# A helical minibinder on a NUDIX hydrolase

The binder covers a patch of a NUDIX hydrolase from the Terrabacteria group, formed by the target's N-terminal helix, the neighbouring strands and a loop near its C-terminus. Two helices of the 79-residue binder supply most of the contacts. All structures and changes in binding described here are computed, not measured.

Target sequence: MCARTARCLAVAWCNCESEGGAVSYNFQVRVTGVLLEEGSLLLVKQRLSDNRGWSLPGGRLEQGETLGQGVCREIEEETGLQVQVQKLLYVCDAEQSQHTLLHVTFLLERTGGALRLPDNSKDENPISDVRFVPVEDLEAYGFSERFAKLAREGFPGRGYAGDKQAIGLGL

Starting binder sequence: PPDPEEELPFMEFIQEKGPKIYKNLSPGKRKWFRDENYELMLDYKRDARKTKDPKKRALYIKGANMLKELLDVLKKIDQ

Each variant carries one mutation and is compared with the template, the best design up to that point.

## The first turns of binder helix 1

Problem: Suppose E to A at position 7 were introduced into the binder. What would happen to its binding?

Solution: It would probably weaken greatly. Binder E7 rests against target T5 and A6 and hydrogen-bonds to the backbone of A6, where the target helix begins. Alanine cannot make that side-chain bond, which may be why the variant has no reliable bound structure.

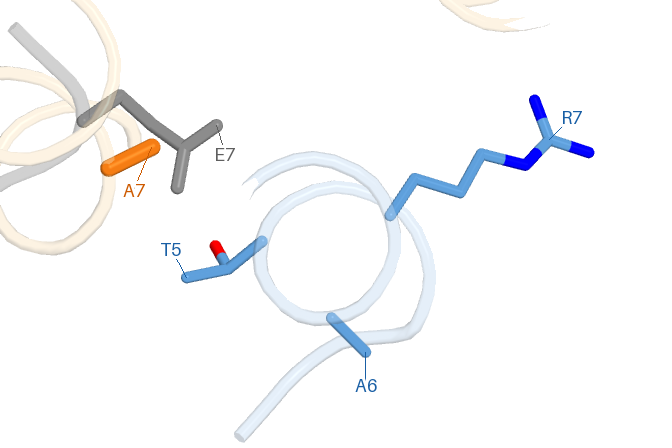
E to A at binder position 7 beside target T5, A6 and R7, with the old side chain gray, the new one orange and target residues blue. Each close-up shows one of several predicted models, with close polar atoms joined by dashes; the text counts only contacts that most of the models share.

Problem: Does E to D at position 5 favour binding or disfavour it?

Solution: It is predicted to disfavour it. Binder E5 forms a salt bridge with target R158. Aspartate keeps the charge but is one carbon shorter, so it may struggle to reach. The variant cannot be placed on the target with confidence.

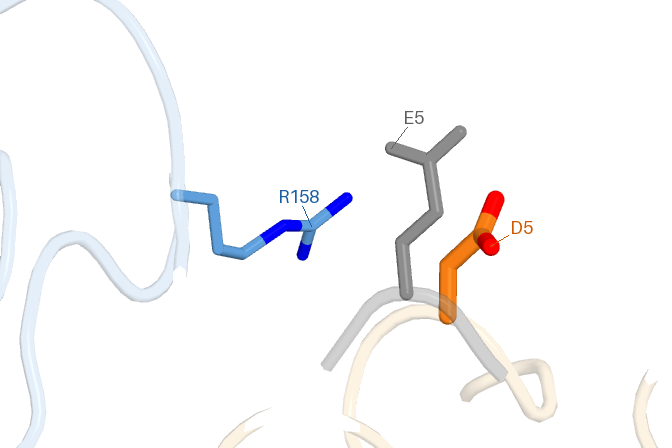
E to D at binder position 5, with target R158.

Problem: Is E to D at position 12 a gain-of-affinity substitution?

Solution: No, it sharply reduces predicted affinity. Binder E12 lies against the ring of target Y160, while the variant's binding mode is uncertain. Aspartate offers less chain to lay on a ring and is a poorer helix former, and either could contribute.

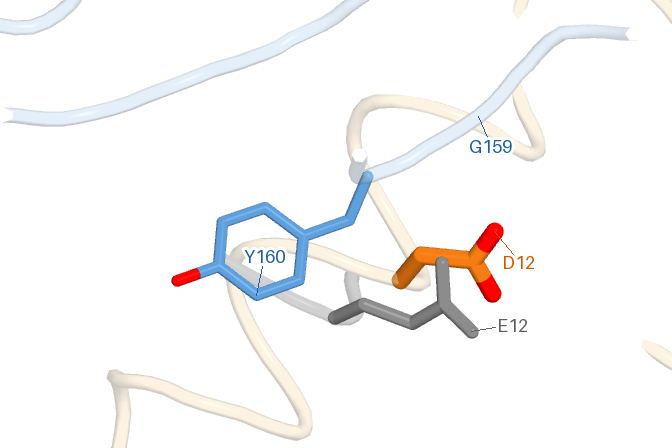
E to D at binder position 12, near target G159 and Y160.

## Along the target's N-terminal helix

Problem: Is binding to the target diminished in the variant with I to M at position 21?

Solution: No; predicted binding is greatly enhanced. Late in helix 1, binder I21 and its replacement both contact target W13 and F27. Flexible, unbranched methionine may settle better against these rings. Elsewhere, binder F13 gains target T100 and binder K29 gains target C16, while binder K20 leaves target Y25. This variant becomes the template.

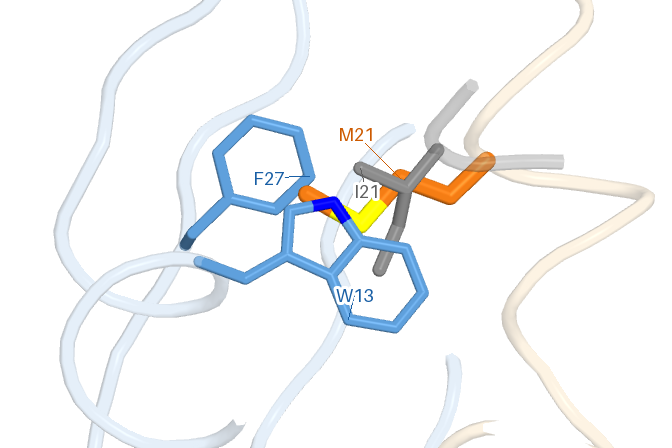
I to M at binder position 21, with target W13 and F27.

Problem: Suppose E to F at position 7 were introduced. What would happen to binding?

Solution: It would probably become much weaker. No dependable pose emerges. Phenylalanine has ample surface for packing but, like alanine, cannot replace the hydrogen bond from binder E7 to the backbone of target A6. Bulk alone seems insufficient.

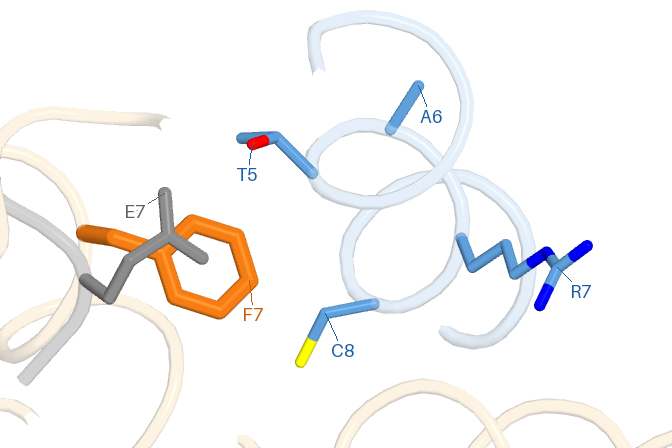
E to F at binder position 7, near target T5, A6, R7 and C8.

Problem: Does D to E at position 43 favour binding or disfavour it?

Solution: It disfavours it, by prediction. In this comparison, both acids on binder helix 2 only graze target R4. Binder E6 even gains contact with target R158 and a hydrogen bond to the backbone of target L88. The contacts do not explain the loss.

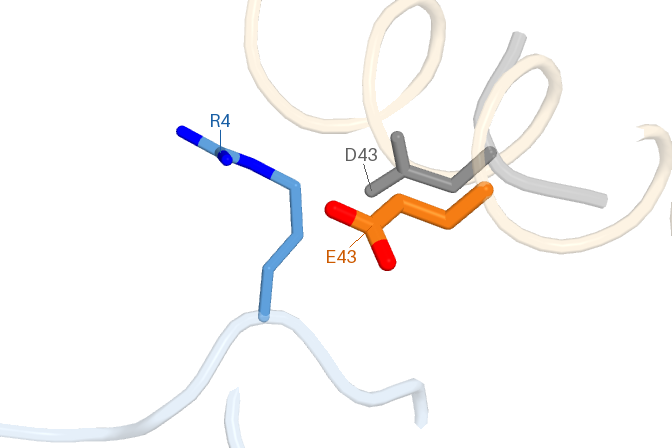
D to E at binder position 43, with target R4.

Problem: Is N to F at position 37 a gain-of-affinity substitution?

Solution: Yes, predicted affinity improves. Binder N37, on helix 2, hardly reaches target L9, whereas phenylalanine packs against both L9 and W13. Covering this hydrophobic surface plausibly outweighs two lost contacts, binder I14 with target L9 and binder W32 with target W13. Binder M21 also picks up target C14, and binder E6 engages target L88 through its backbone and touches R158. The template now carries M21 and F37.

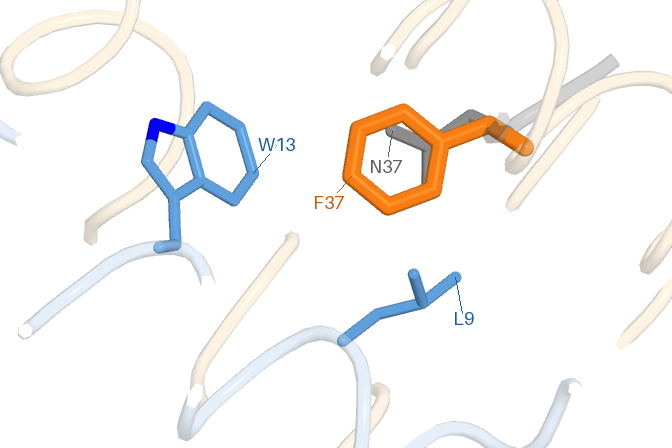
N to F at binder position 37, with target L9 and W13.

Problem: Is binding diminished in the variant with E to K at position 7?

Solution: Yes, predicted binding is severely diminished. Again there is no trustworthy pose. The start of a helix exposes backbone NH groups, which suit an acceptor such as glutamate. Lysine, alanine and phenylalanine side chains all lack an acceptor, suggesting that the bond to target A6 is what counts.

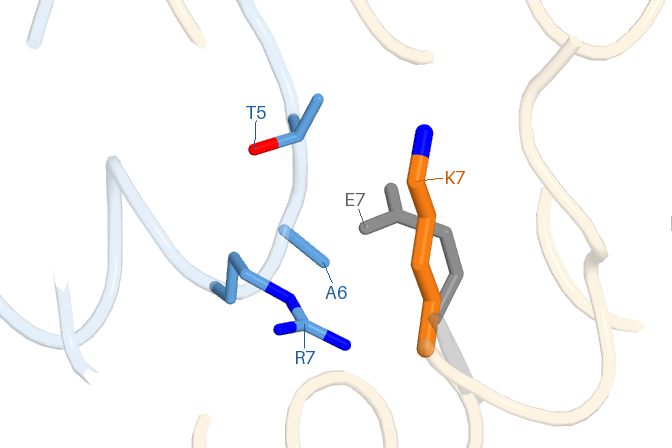
E to K at binder position 7, laid onto the template's pose, near target T5, A6 and R7.

## The face of binder helix 1 and the turn into helix 2

Problem: Suppose F to I at position 13 were introduced. What would happen to binding?

Solution: It would likely fall steeply. Binder F13 sits among target A10, C14, D93, T100, L102 and Y160, spanning helix, strands and loop. Isoleucine is hydrophobic too, but its shorter, branched shape probably cannot fill this space. Its placement remains unresolved.

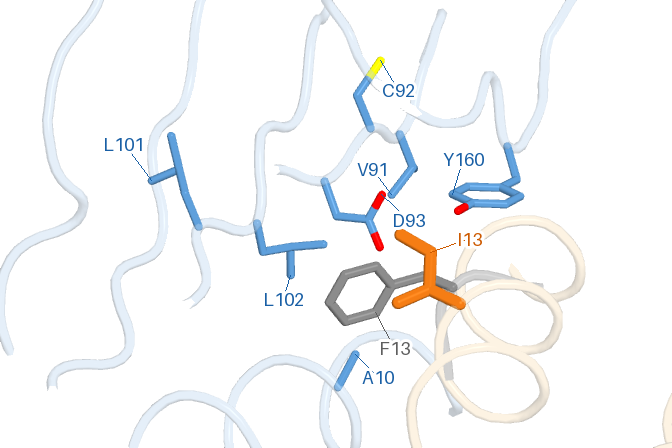
F to I at binder position 13, among target A10, V91, C92, D93, L101, L102 and Y160.

Problem: Does E to R at position 12 favour binding or disfavour it?

Solution: Neither, the prediction suggests. Arginine lies against target Y160 as glutamate does, despite the reversed charge. Binder E6 turns its contact with target R158 into a salt bridge, and binder N24 loses a backbone hydrogen bond to target S18. Given the aspartate result, length seems more important here than charge. The template keeps E12.

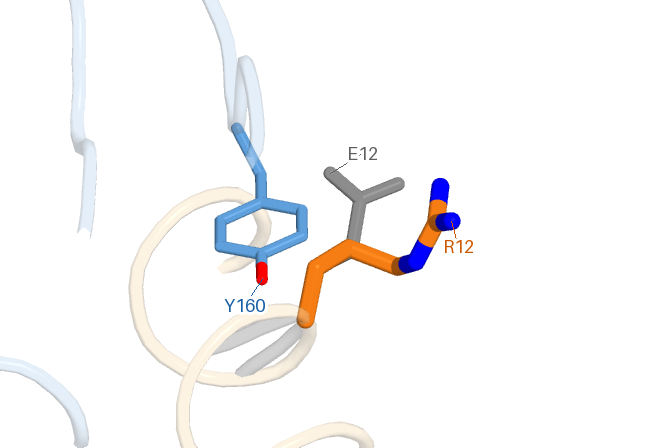
E to R at binder position 12, with target Y160.

Problem: Is S to T at position 26 a gain-of-affinity substitution?

Solution: No, predicted affinity is essentially unchanged. Binder S26, in the loop between the helices, only brushes target S18. Threonine contacts target E19, while binder K29 loses target C16. This looks like an even trade at the rim, and S26 stays.

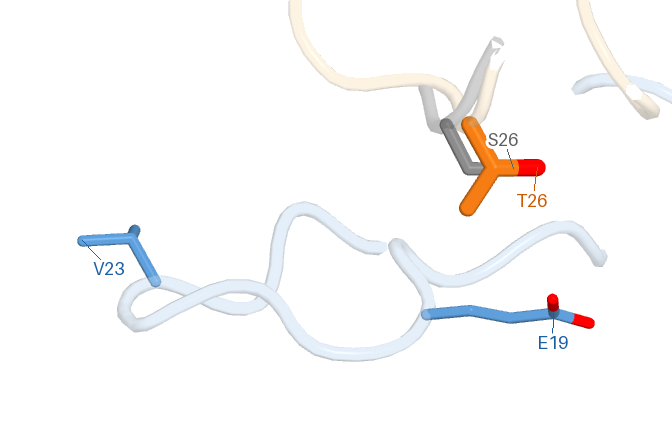
S to T at binder position 26, near target E19 and V23.

Problem: Is binding diminished in the variant with W to F at position 32?

Solution: No, it is predicted to be about the same. Binder W32, on helix 2, touches target L9, but the smaller ring makes no consistent target contact. Binder K29 gains a salt bridge to target E19, and binder N24 loses its bond to target S18. The tryptophan contact appears dispensable, though the template retains it.

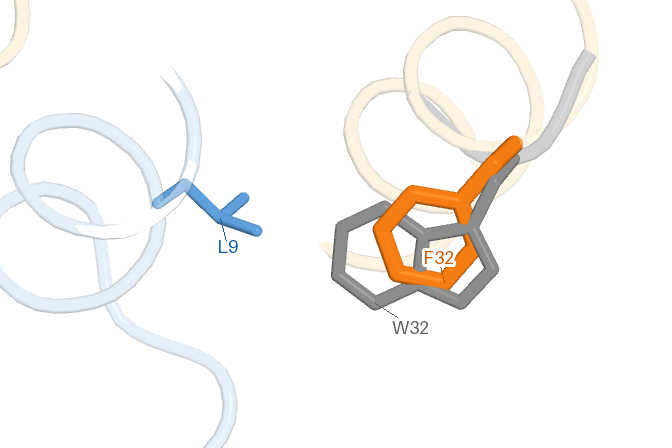
W to F at binder position 32, with target L9.

Problem: Suppose K to Y at position 17 were introduced. What would happen to binding?

Solution: It would probably weaken. Binder K17 forms salt bridges with target D93 and E95. Tyrosine packs against target F27, D93 and T100 and hydrogen-bonds to D93, but is uncharged. Among other shifts, binder K20 loses its own bridge to target E95, and binder F13 exchanges target A10 for F27. The new packing apparently cannot replace charge pairing at this acidic patch.

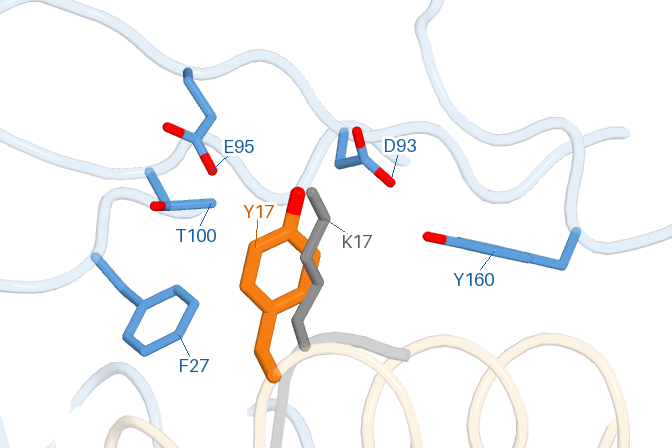
K to Y at binder position 17, among target F27, D93, E95, T100 and Y160.

Problem: Does F to R at position 13 favour binding or disfavour it?

Solution: It is predicted to disfavour it strongly. The variant yields no convincing complex. Although target D93 is nearby, the pocket around binder F13 is largely nonpolar, and burying a charge is costly. Together with isoleucine, this suggests a need for the ring's shape as well as its hydrophobicity.

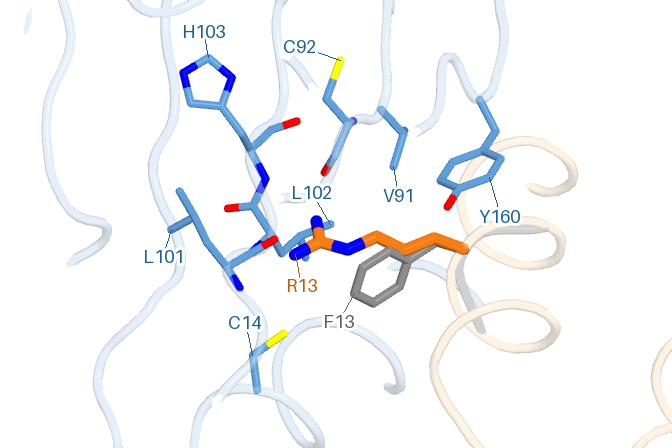
F to R at binder position 13, laid onto the template's pose, among target C14, V91, C92, L101, L102, H103 and Y160.

Problem: Is E to M at position 12 a gain-of-affinity substitution?

Solution: No, computed affinity hardly moves. Methionine preserves the contact with target Y160, and no other contacts change. Acidic, basic and neutral long chains all serve here, which supports the inference that aspartate is too short or too poor a helix former. E12 remains.

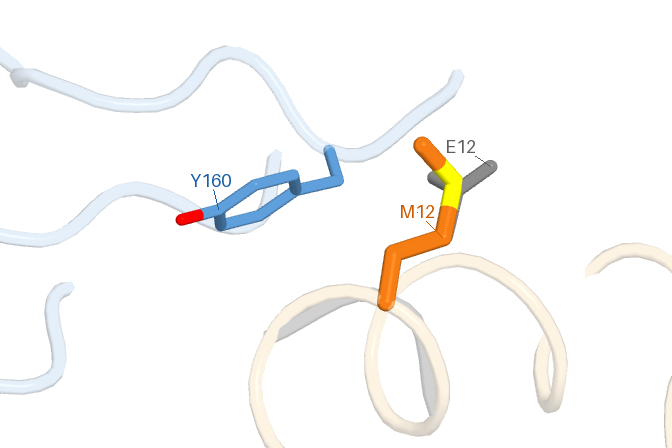
E to M at binder position 12, with target Y160.

## Binder helix 2 beside target R4

Problem: Is binding diminished in the variant with L to V at position 40?

Solution: Yes, predicted binding is diminished. Binder L40 covers target R4, T5 and A6, whereas valine reaches only R4. Further away, binder M21, Y22 and N24 lose contacts with target C14, W13 and S18, respectively, although binder E6 gains a salt bridge to target R158. Valine seems to fit this spot less well than leucine.

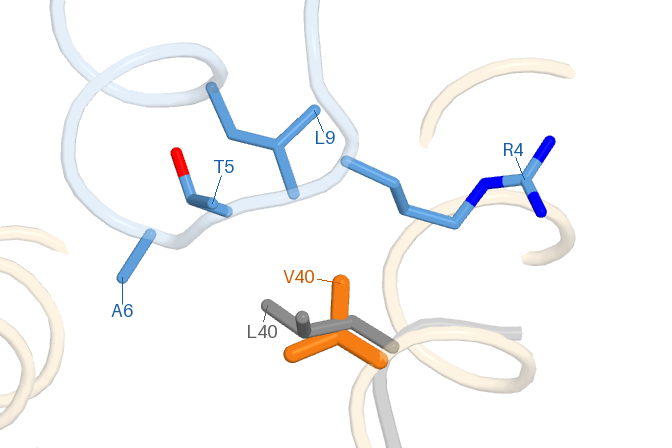
L to V at binder position 40, near target R4, T5, A6 and L9.

Problem: Suppose L to M at position 40 were introduced. What would happen to binding?

Solution: It would probably weaken. Methionine keeps target R4, T5 and A6 and adds L9, which binder I14 also regains. Binder N24 and L25 lose their links to target S18 and W13. The contacts offer no clear explanation, but the two replacements suggest that leucine's particular shape matters more than reach.

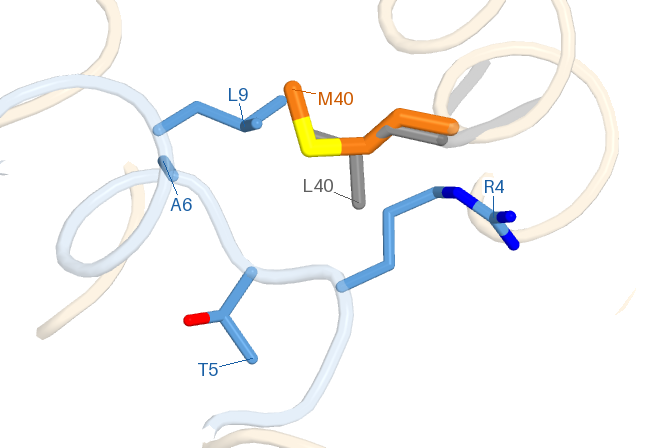
L to M at binder position 40, near target R4, T5, A6 and L9.

Problem: Does E to P at position 36 favour binding or disfavour it?

Solution: It is expected to disfavour it heavily. Binder E36 forms a salt bridge with target R4 and packs against target L9, while the variant has no credible pose. Proline removes the charge and tends to break helices, and this result cannot separate the two effects.

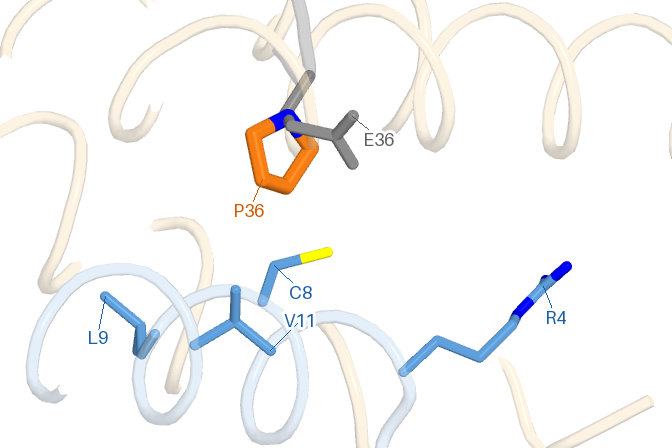
E to P at binder position 36, near target R4, C8, L9 and V11.

## The whole interface

The best design carries two mutations, I to M at position 21 and N to F at position 37. Its interface is modelled with confidence, and its predicted binding is far better than that of the starting binder.

Final binder sequence: PPDPEEELPFMEFIQEKGPKMYKNLSPGKRKWFRDEFYELMLDYKRDARKTKDPKKRALYIKGANMLKELLDVLKKIDQ

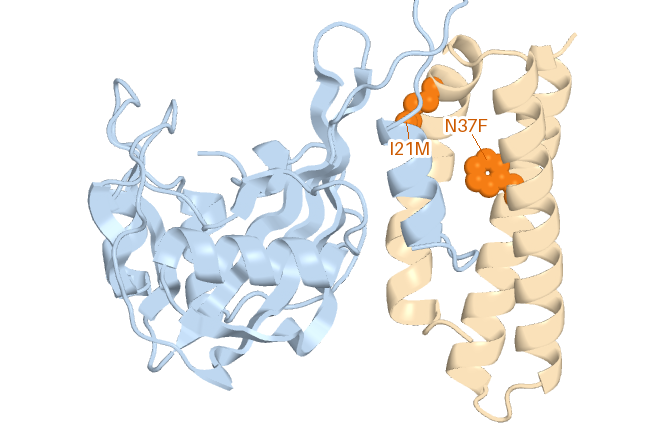
The final complex, with the target pale blue, the binder pale orange and the side chains that differ from the start as orange spheres.

The predictions favour hydrophobic cover over the target's N-terminal helix, with methionine at binder position 21 against target W13 and phenylalanine at binder position 37 against target L9 and W13. They also favour keeping the binder's F13 in the central pocket and its L40 over target R4 to A6. Binder P9 and F10 pack extensively too, but are untested.

Among polar contacts, the predictions favour binder E7 at the backbone of target A6, binder E5 at target R158, binder K17 at target D93 and E95, and binder E36 and D43 near target R4. Binder position 12 accepts long side chains of varied charge against target Y160, and positions 26 and 32 tolerate the conservative changes tried.

The changes to avoid in the binder, on these predictions, are removing the acceptor at 7, the ring at 13 or the positive charge at 17, shortening the acids at 5 and 12, lengthening the acid at 43, putting valine or methionine at 40, and placing proline at 36.